# Fitting a nanobody to a PqqD family protein

Near the end of a helix in a PqqD family protein from an unclassified Rothia, an isoleucine offers both a hydrophobic side chain and a backbone hydrogen-bonding partner. This protein is our target, and the binder is a 112-residue nanobody. All structures and binding effects described here are computed, not measured.

Target sequence: MLYSRHRASAFTLRSDVESTENFETDCLYIANLETSVISIIDGVGIAIWNLLEEPIEDIDLIAAVAQIFGETSEVVAEGTLTFLEHLQESGFVEIQ

Starting nanobody: EVQLVESGGGLVQAGGSLRLSCVASGIDVRKSYLAWYRQPPGNERDWVATIMPSSPNYADSVKGRFTVSRDNAKNTLYLQMNSLEPEDTATYYCWDYSRKIWGQGTLVTVSS

The predicted pose of the binder on its target:
Amino acid sequence: MLYSRHRASAFTLRSDVESTENFETDCLYIANLETSVISIIDGVGIAIWNLLEEPIEDIDLIAAVAQIFGETSEVVAEGTLTFLEHLQESGFVEIQ
Amino acid sequence: EVQLVESGGGLVQAGGSLRLSCVASGIDVRKSYLAWYRQPPGNERDWVATIMPSSPNYADSVKGRFTVSRDNAKNTLYLQMNSLEPEDTATYYCWDYSRKIWGQGTLVTVSS
């Protein structure tokens, strides 16, 4: 399935607003400007959000996550899809 | 406009070293998930290495010989290639996972 960020999404890294170089503990603030829902994501979730900058198939997203984190697609698939489902349910991503 | 430009390729003898550069514009390499790929003549592009804020990952065929790094001030990704072998002959590309953008590539030829 092809996933994309919701068009009304806004986001910023904590490091962008705090002028810090500590990316190990960074987090991403995301908001849906139509619903006013706000979420904070960190760790692998930041990578998933970055990978959604352009529309991406779920199988390709899983493969990219696996490669970035040095795991197999089998290891990361369930967690990645669960996170995508949460983002969709919260109004941050869409299936096209 | 986002752009990736590779350089540093050339002809080198087996056992030699090269350092490739990928200069980025329109993105911040500190906050981007970037990779090196290579395409041997007549073959598909193969993943070589990925860098992210925490640590890099490498293909098995290059572990211990290749090192990926970045210079944040120059907004540049590097690939240091040591102990080169003829099978390392390829066009090397920089890749941005999020924007799905390739650079133009830089050719590395390793002679026997």
């Amino acid at each position: 399935m092809l996933y994309s960020r919701h068009r009304a999404s806004a986001f910023t890294l904590r490091s962008d607003v705090e002028s810090t170089e500590n990316f190990e503990t960074d987090c991403l603030y995301i908001a849906n400007l139509e619903t006013s829902v706000i979420s904070i994501i960190d760790g692998v979730g930041i990578a998933i959000w970055n990978l959604l900058e352009e529309p991406i198939e779920d199988i390709d997203l899983i493969a990219a996550v696996a490669q970035i984190f040095g795991e197999t697609s089998e290891v990361v698939a369930e967690g990645t899809l669960t996170f995508l489902e949460h983002l969709q349910e919260s109004g941050f991503v869409e299936i096209q | 406009e986002v752009q990736l430009v590779e350089s540093g390729g050339g002809l080198v003898q087996a056992g030699g070293s090269l350092r490739l550069s990928c200069v980025a514009s329109g993105i911040d390499v500190r906050k981007s998930y970037l990779a090196w790929y290579r395409q041997p003549p007549g073959n598909e592009r193969d993943w070589v290495a990925t860098i992210m804020p925490s640590s890099p990952n490498y293909a098995d065929s290059v572990k211990g010989r290749f090192t990926v790094s970045r210079d944040n001030a120059k907004n540049t990704l590097y690939l240091q290639m040591n102990s080169l072998e003829p099978e390392d002959t390829a066009t090397y590309y920089c890749w941005d996972y999020s924007r799905k953008i390739w650079g133009q590539g830089t050719l590395v030829t390793v002679s026997s």

Numbering runs sequentially along each chain, not by an antibody scheme. The isoleucine is target Ile68, initially surrounded by binder Tyr33, Thr50, Met52, Asn57 and Tyr97, from all three binding loops (CDRs). Each mutant is made from, and compared with, the baseline, meaning the best design so far. Every swap is in the binder.

## Thr50Ile/Asn57Tyr/Arg99Asn

This mutant is predicted to be a far worse binder than the baseline. In CDR2, Thr50 rests against target Ile68 and Asn57 hydrogen-bonds to that residue's backbone, while Arg99 in CDR3 forms a salt bridge with target Glu53. The mutant cannot be placed reliably on the target. Losing the charge pair may matter, but the three swaps cannot be separated.

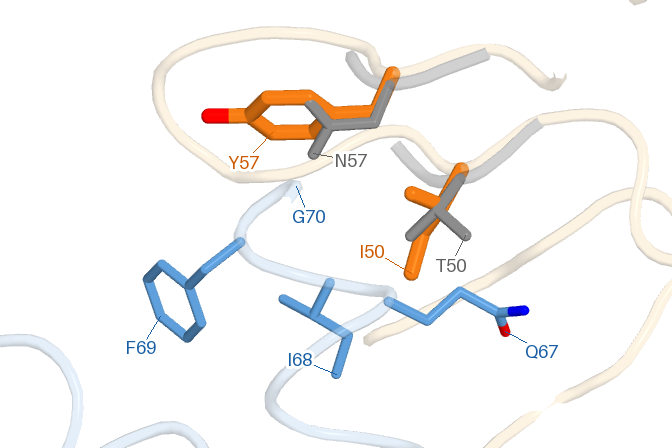
Asn57Tyr and Thr50Ile are laid onto the baseline pose, with old side chains in gray, new ones in orange and target Gln67 to Gly70 in blue. The close-ups each come from a single predicted structure, whose polar contacts are dashed; only those that persist from model to model count as bonds in the text.

## Met52Phe

Introduced into this binder, Met52Phe is a predicted improvement for binding. The CDR2 methionine lies against target Ile68 and Phe69, whereas the new ring only grazes target Phe23 and Ile68, so its own contacts do not explain the gain. Elsewhere, binder Asn57 gains a hydrogen bond to the backbone of target Gln67, and binder Lys31 leaves target Leu13. Phe52 joins the baseline.

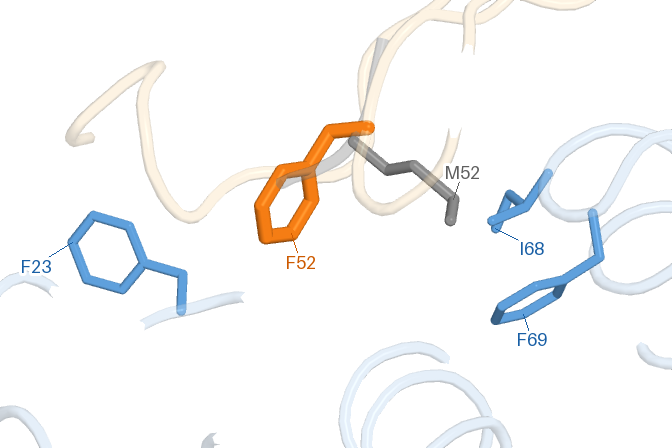
Met52Phe is shown with target Phe23, Ile68 and Phe69.

## Arg30Lys/Tyr33Phe/Pro53His

The expected result of these swaps is a large loss in affinity. In CDR1, Arg30's salt bridge to target Glu21 gives way to a glancing contact with target Phe23, while Phe33 keeps the tyrosine's partners. In CDR2, Pro53 sits against target Phe69; histidine instead meets target Phe23 and Glu24, hydrogen-bonding to the former's backbone. Binder Asn57 also loses its bond to target Gln67. The lost interactions may outweigh the new ones.

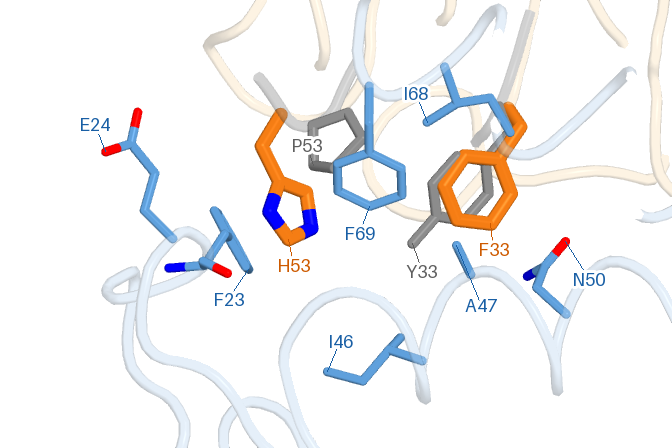
Tyr33Phe and Pro53His are shown with target Phe23, Glu24, Ala47, Asn50, Ile68 and Phe69.

## Lys31Tyr

The binder is altered by Lys31Tyr, and its modelled grip is greatly loosened. Lys31, in CDR1, pairs with target Asp16 and lies against target Phe23. Tyrosine cannot supply that salt bridge, which may matter in this baseline, although the mutant yields no dependable pose to inspect.

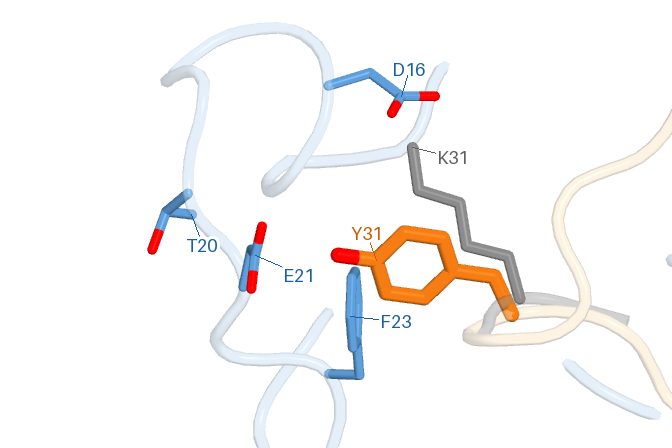
Lys31Tyr is laid onto the baseline pose near target Asp16, Glu21 and Phe23.

## Pro53Phe

Predicted binding after Pro53Phe is far worse than that of the baseline. Pro53 nestles against target Phe69, and where the phenylalanine would settle is unresolved. The swap adds bulk and frees the backbone, either of which could disturb CDR2 in its present setting.

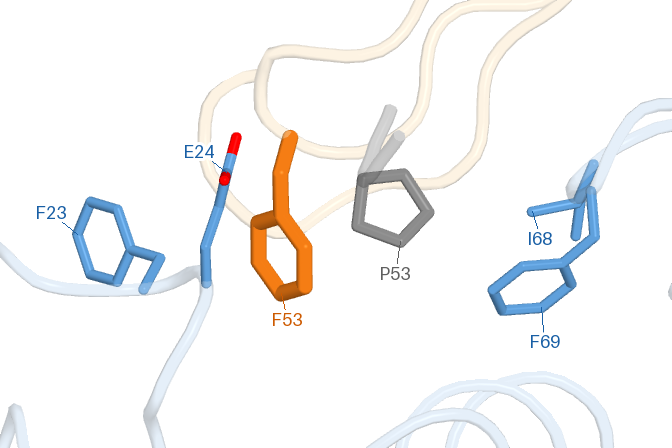
Pro53Phe is shown with target Phe23, Glu24, Ile68 and Phe69.

## Tyr97Pro

In the model, the Tyr97Pro mutant looks like a much worse binder than the baseline. This CDR3 tyrosine covers target Leu51, Ala64, Gln67 and Ile68 and hydrogen-bonds to the glutamine. No convincing complex emerges with proline, which probably cannot span that surface and may also distort the loop.

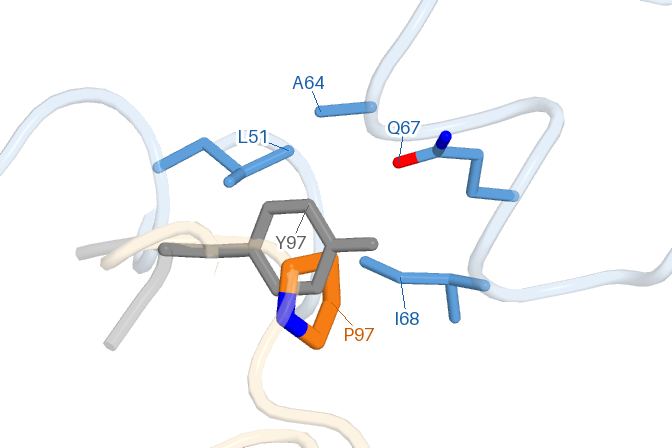
Tyr97Pro is shown with target Leu51, Ala64, Gln67 and Ile68.

## Tyr33Pro

Introduced into CDR1, Tyr33Pro is a computed improvement for binding. Proline touches target Ala47, Asn50 and Ile68, as tyrosine does, but the nanobody shifts. Binder Arg30 leaves target Glu21, reaches target Leu13 and hydrogen-bonds to target Ser15.

The move has apparent costs: binder Lys31 loses its salt bridge to target Asp16, binder Asp28 approaches that same negative charge, and binder Asn57 loses its bond to target Gln67. The smaller residue may allow a better overall seating. Pro33 is carried forward with Phe52.

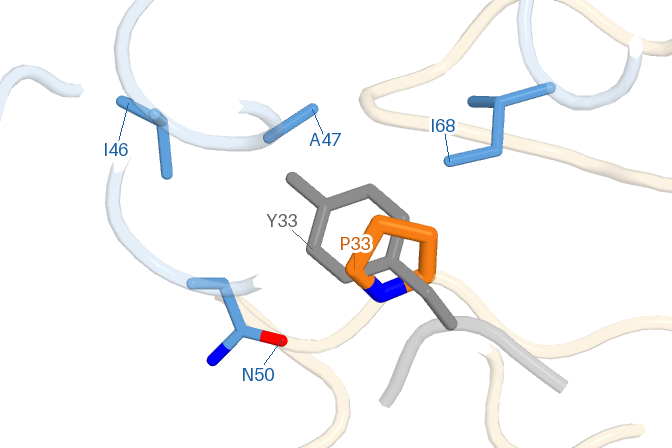
Tyr33Pro is shown with target Ile46, Ala47, Asn50 and Ile68.

## Pro53Phe alongside Pro33

On this baseline, the prediction for Pro53Phe is a loss in affinity. Pro53 now only brushes target Phe69, and phenylalanine reaches target Ile46. Binder Lys31 regains its bridge to target Asp16, binder Asp28 moves away from that charge, and binder Tyr97 recovers target Leu51 and Ala64. However, binder Arg30 loses target Leu13 and Ser15, which may offset those gains.

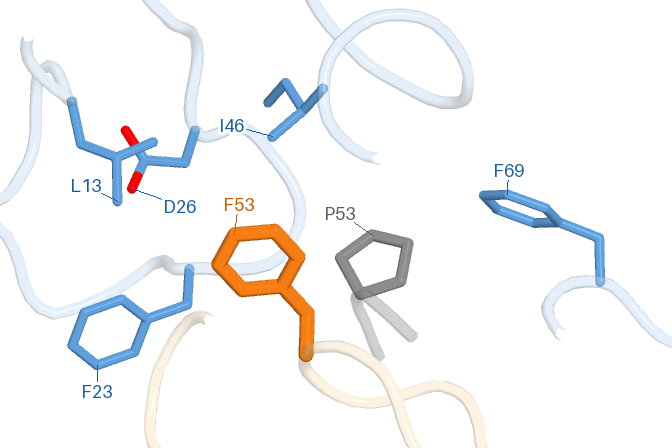
Pro53Phe is shown with target Leu13, Phe23, Asp26, Ile46 and Phe69.

## Asp28Leu/Arg30Lys/Ser98Met

With these three swaps, the binder's predicted grip is much weaker. Replacing Asp28 removes a likely repulsion from target Asp16. Yet Arg30 now forms a salt bridge with that aspartate, and Ser98 in CDR3 hydrogen-bonds to target Asn50 and the backbone of target Leu51. Disrupting these polar contacts may be the cost, but the mutant's placement is uncertain and no single swap can be blamed.

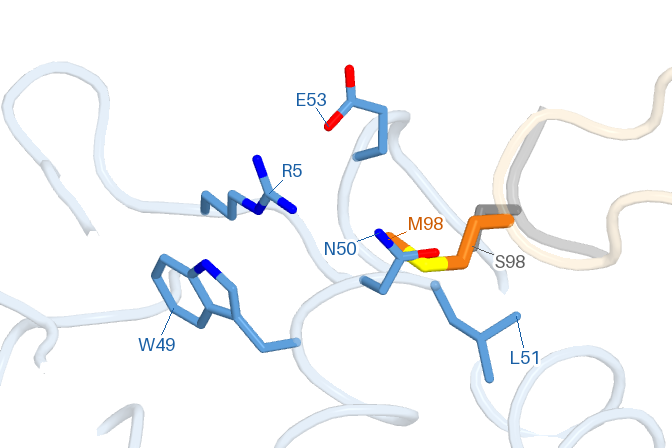
Ser98Met is laid onto the baseline pose near target Trp49, Asn50, Leu51 and Glu53.

## Phe52Leu

Computed binding after Phe52Leu falls far below that of the baseline. In the shifted pose, Phe52 covers a hydrophobic patch formed by target Ile46, Ala47, Ile68 and Phe69. Leucine gives no trustworthy pose, suggesting that hydrophobicity alone is insufficient and that the broad, flat ring matters.

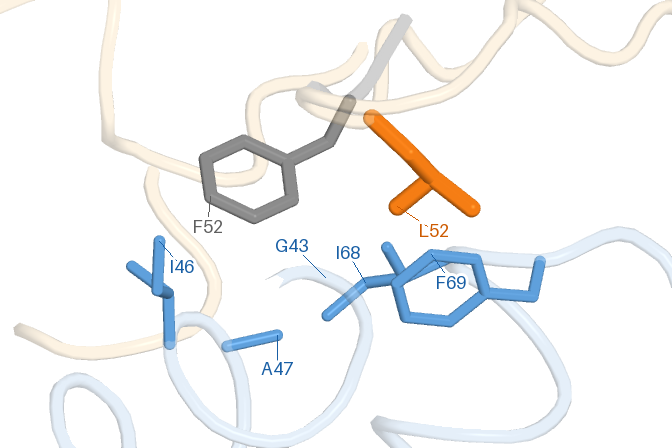
Phe52Leu is laid onto the baseline pose near target Ile46, Ala47, Ile68 and Phe69.

## Pro33Phe

The Pro33Phe mutant is modelled as a far worse binder than the baseline. Proline fits against target Ala47, Asn50 and Ile68, while phenylalanine's contacts cannot be assigned. Since tyrosine also does worse than proline, this position seems to prefer a compact or rigid residue.

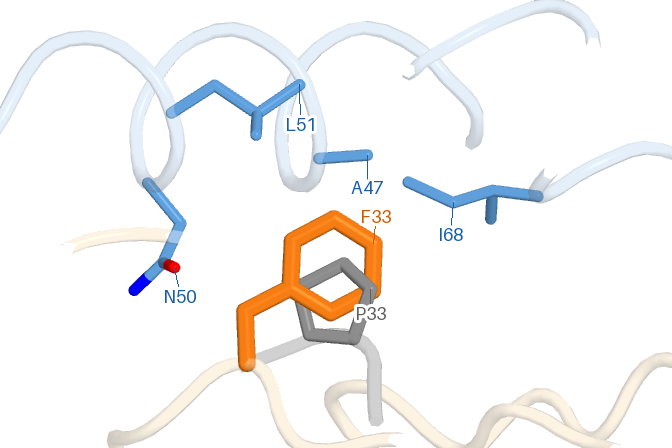
Pro33Phe is shown with target Ala47, Asn50, Leu51 and Ile68.

## Arg30His/Asn57Gln/Tyr97Leu

Introduced together, these swaps are a severe setback for predicted binding. They put at risk Arg30's salt bridge to target Asp16, Asn57's hydrogen bond to the backbone of target Ile68, and Tyr97's packing against target Gln67 and Ile68. With all three loops changed and no reliable structure, the cause remains open.

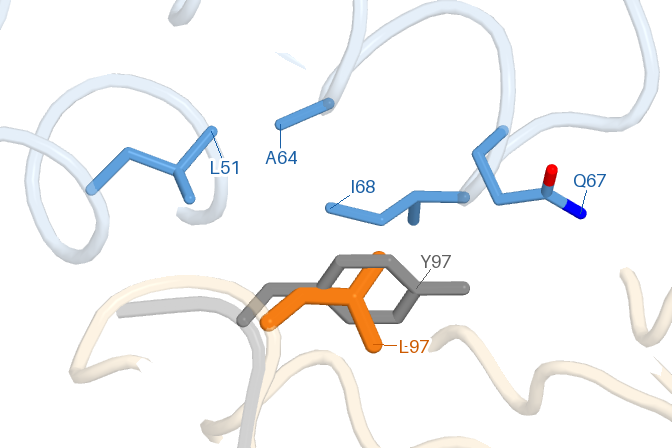
Tyr97Leu is laid onto the baseline pose near target Leu51, Ala64, Gln67 and Ile68.

## Thr50Leu

Thr50Leu is expected to bring a large loss in affinity. Threonine abuts target Ile68, and the leucine mutant finds no well-defined position. A larger side chain may crowd this spot, or the hydroxyl may be needed. Both readings fit the earlier mutant containing Thr50Ile.

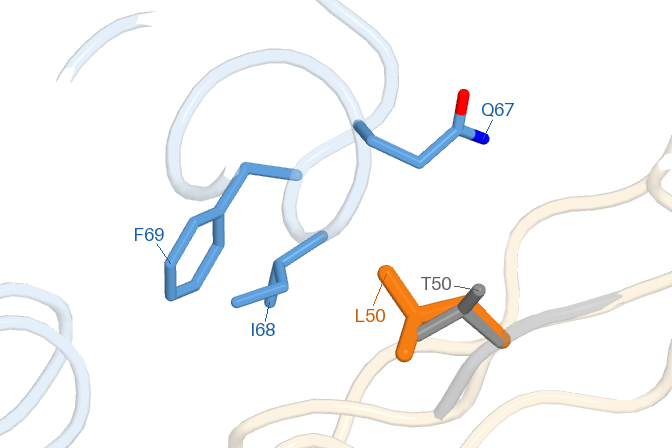
Thr50Leu is laid onto the baseline pose near target Gln67, Ile68 and Phe69.

## Arg30Ala

The binder is altered by Arg30Ala, and its computed hold slackens sharply. Arginine packs against target Leu13, hydrogen-bonds to target Ser15 and pairs with target Asp16. The mutant's pose is unresolved, but a methyl group presumably performs none of these roles.

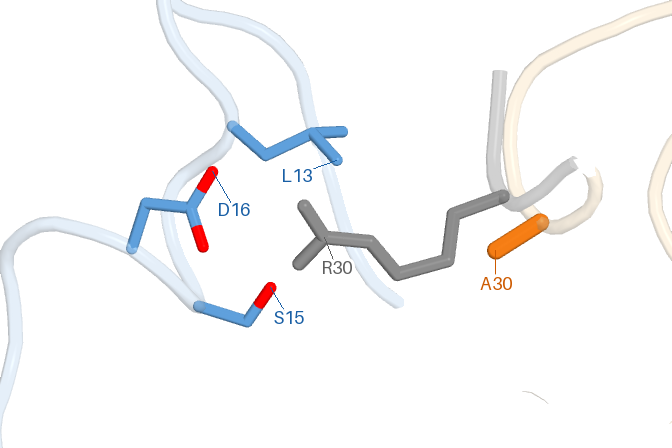
Arg30Ala is laid onto the baseline pose near target Leu13, Ser15 and Asp16.

## Lys31Tyr/Pro53Phe/Pro56Thr

Predicted binding after these swaps is better than that of the baseline. Tyr31 keeps the lysine's contact with target Leu13 and the hydrogen bond from its own backbone to target Asn50, and adds packing against target Phe11 and Asn50. Phe53 trades a faint touch on target Phe69 for packing against target Ile46. Position 56, in CDR2, makes no lasting contact before or after. Binder Arg30 and Ser32 lose hydrogen bonds to target Ser15 and Asn50, respectively, and binder Pro33 leaves target Ala47.

Wider hydrophobic coverage may explain the gain, and all three swaps enter the baseline. Notice that Pro53Phe alone is unfavorable on the same baseline, as is Lys31Tyr before the pose shifts. A swap's effect can depend on its surroundings.

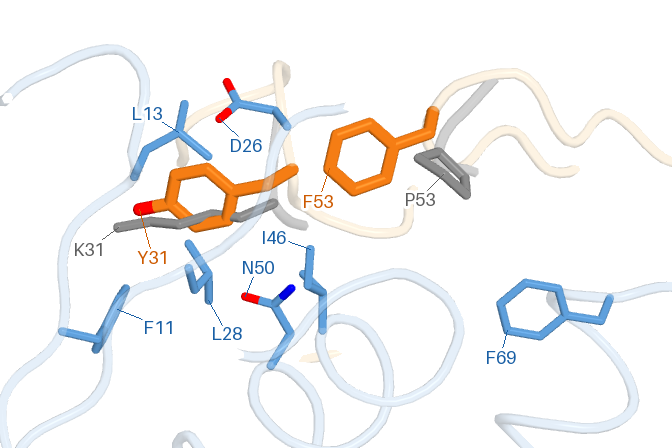
Lys31Tyr and Pro53Phe are shown with target Phe11, Leu13, Ile46, Asn50 and Phe69.

## Arg30Lys

The Arg30Lys mutant is predicted to be a worse binder than the baseline. Lysine hydrogen-bonds to target Ser15 but gives up arginine's contact with target Leu13 and salt bridge to target Asp16. Binder Phe53 gains a contact with target Asp26. Charge alone appears insufficient, perhaps because arginine's reach and flat guanidinium group suit this site.

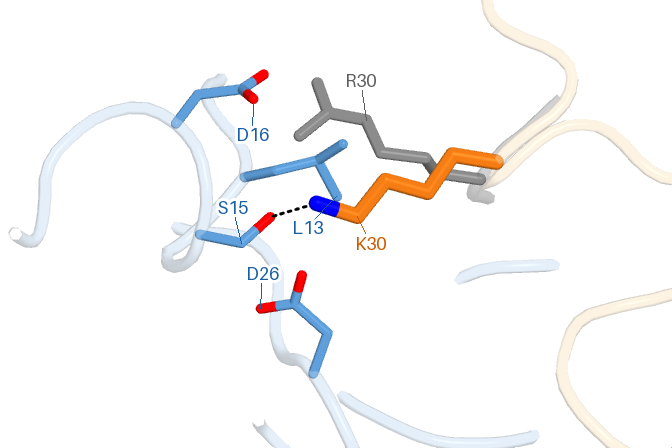
Arg30Lys is shown with target Leu13, Ser15, Asp16 and Asp26.

## Tyr97Phe

Introduced into CDR3, Tyr97Phe is a neutral change for modelled binding. The ring still lies against target Gln67 and Ile68, and the hydrogen bond to the glutamine disappears. The hydroxyl therefore seems to add little. The baseline retains tyrosine.

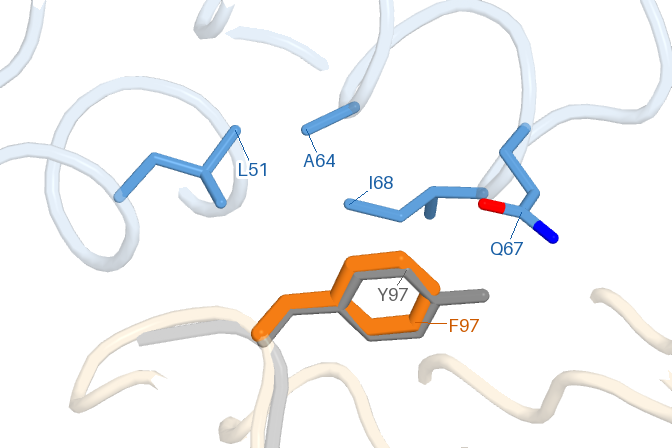
Tyr97Phe is shown with target Leu51, Ala64, Gln67 and Ile68.

## Ser55Gly

Ser55Gly is expected to make no real difference to affinity. This CDR2 serine only skims target Ile68 and Phe69, and glycine makes no persistent contact, consistent with a peripheral position. Serine stays.

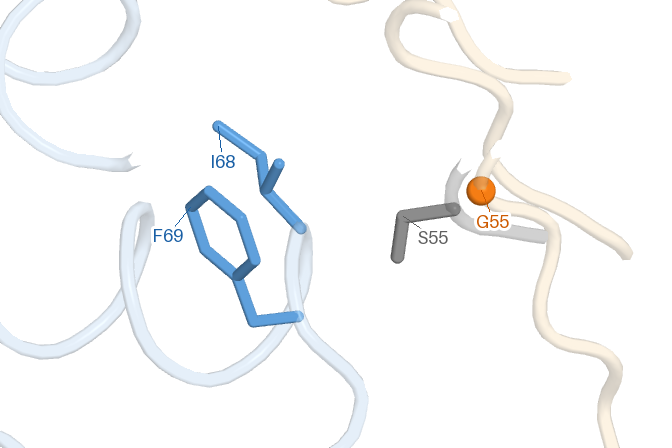
Ser55Gly is shown with target Ile68 and Phe69.

## The resulting design

The best design carries Lys31Tyr/Tyr33Pro/Met52Phe/Pro53Phe/Pro56Thr. It is predicted to bind far better than the starting nanobody, through a confidently modelled interface.

Final sequence: EVQLVESGGGLVQAGGSLRLSCVASGIDVRYSPLAWYRQPPGNERDWVATIFFSSTNYADSVKGRFTVSRDNAKNTLYLQMNSLEPEDTATYYCWDYSRKIWGQGTLVTVSS

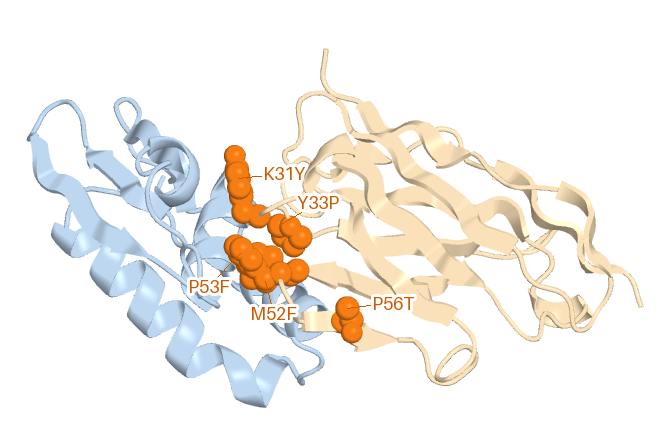
The final complex shows the target in pale blue and the binder in pale orange, with side chains that differ from the start as orange spheres.

## What this target wants from a binder

The predictions favor close hydrophobic packing around target Ile68. The binder supplies it with phenylalanine at 52, compact proline at 33, threonine at 50 and an aromatic ring at 97, with or without a hydroxyl. Binder Tyr31 and Phe53 extend coverage over target Phe11, Leu13 and Ile46, although their benefit appears only together and with Thr56.

Among the polar contacts, the predictions favor arginine at binder position 30, facing target Asp16. Binder Asn57 and Ser98 bond to the backbone of target Ile68 and Asn50, binder Arg99 pairs with target Glu53, and framework Tyr37 and Trp47 meet target Gln67. None of these five is tested alone, so their individual value is uncertain.

In this pose, the predictions argue against leucine at binder positions 50 or 52, an aromatic ring at 33, and lysine or alanine at 30. Proline at 97, tried in the earlier pose, is also best avoided.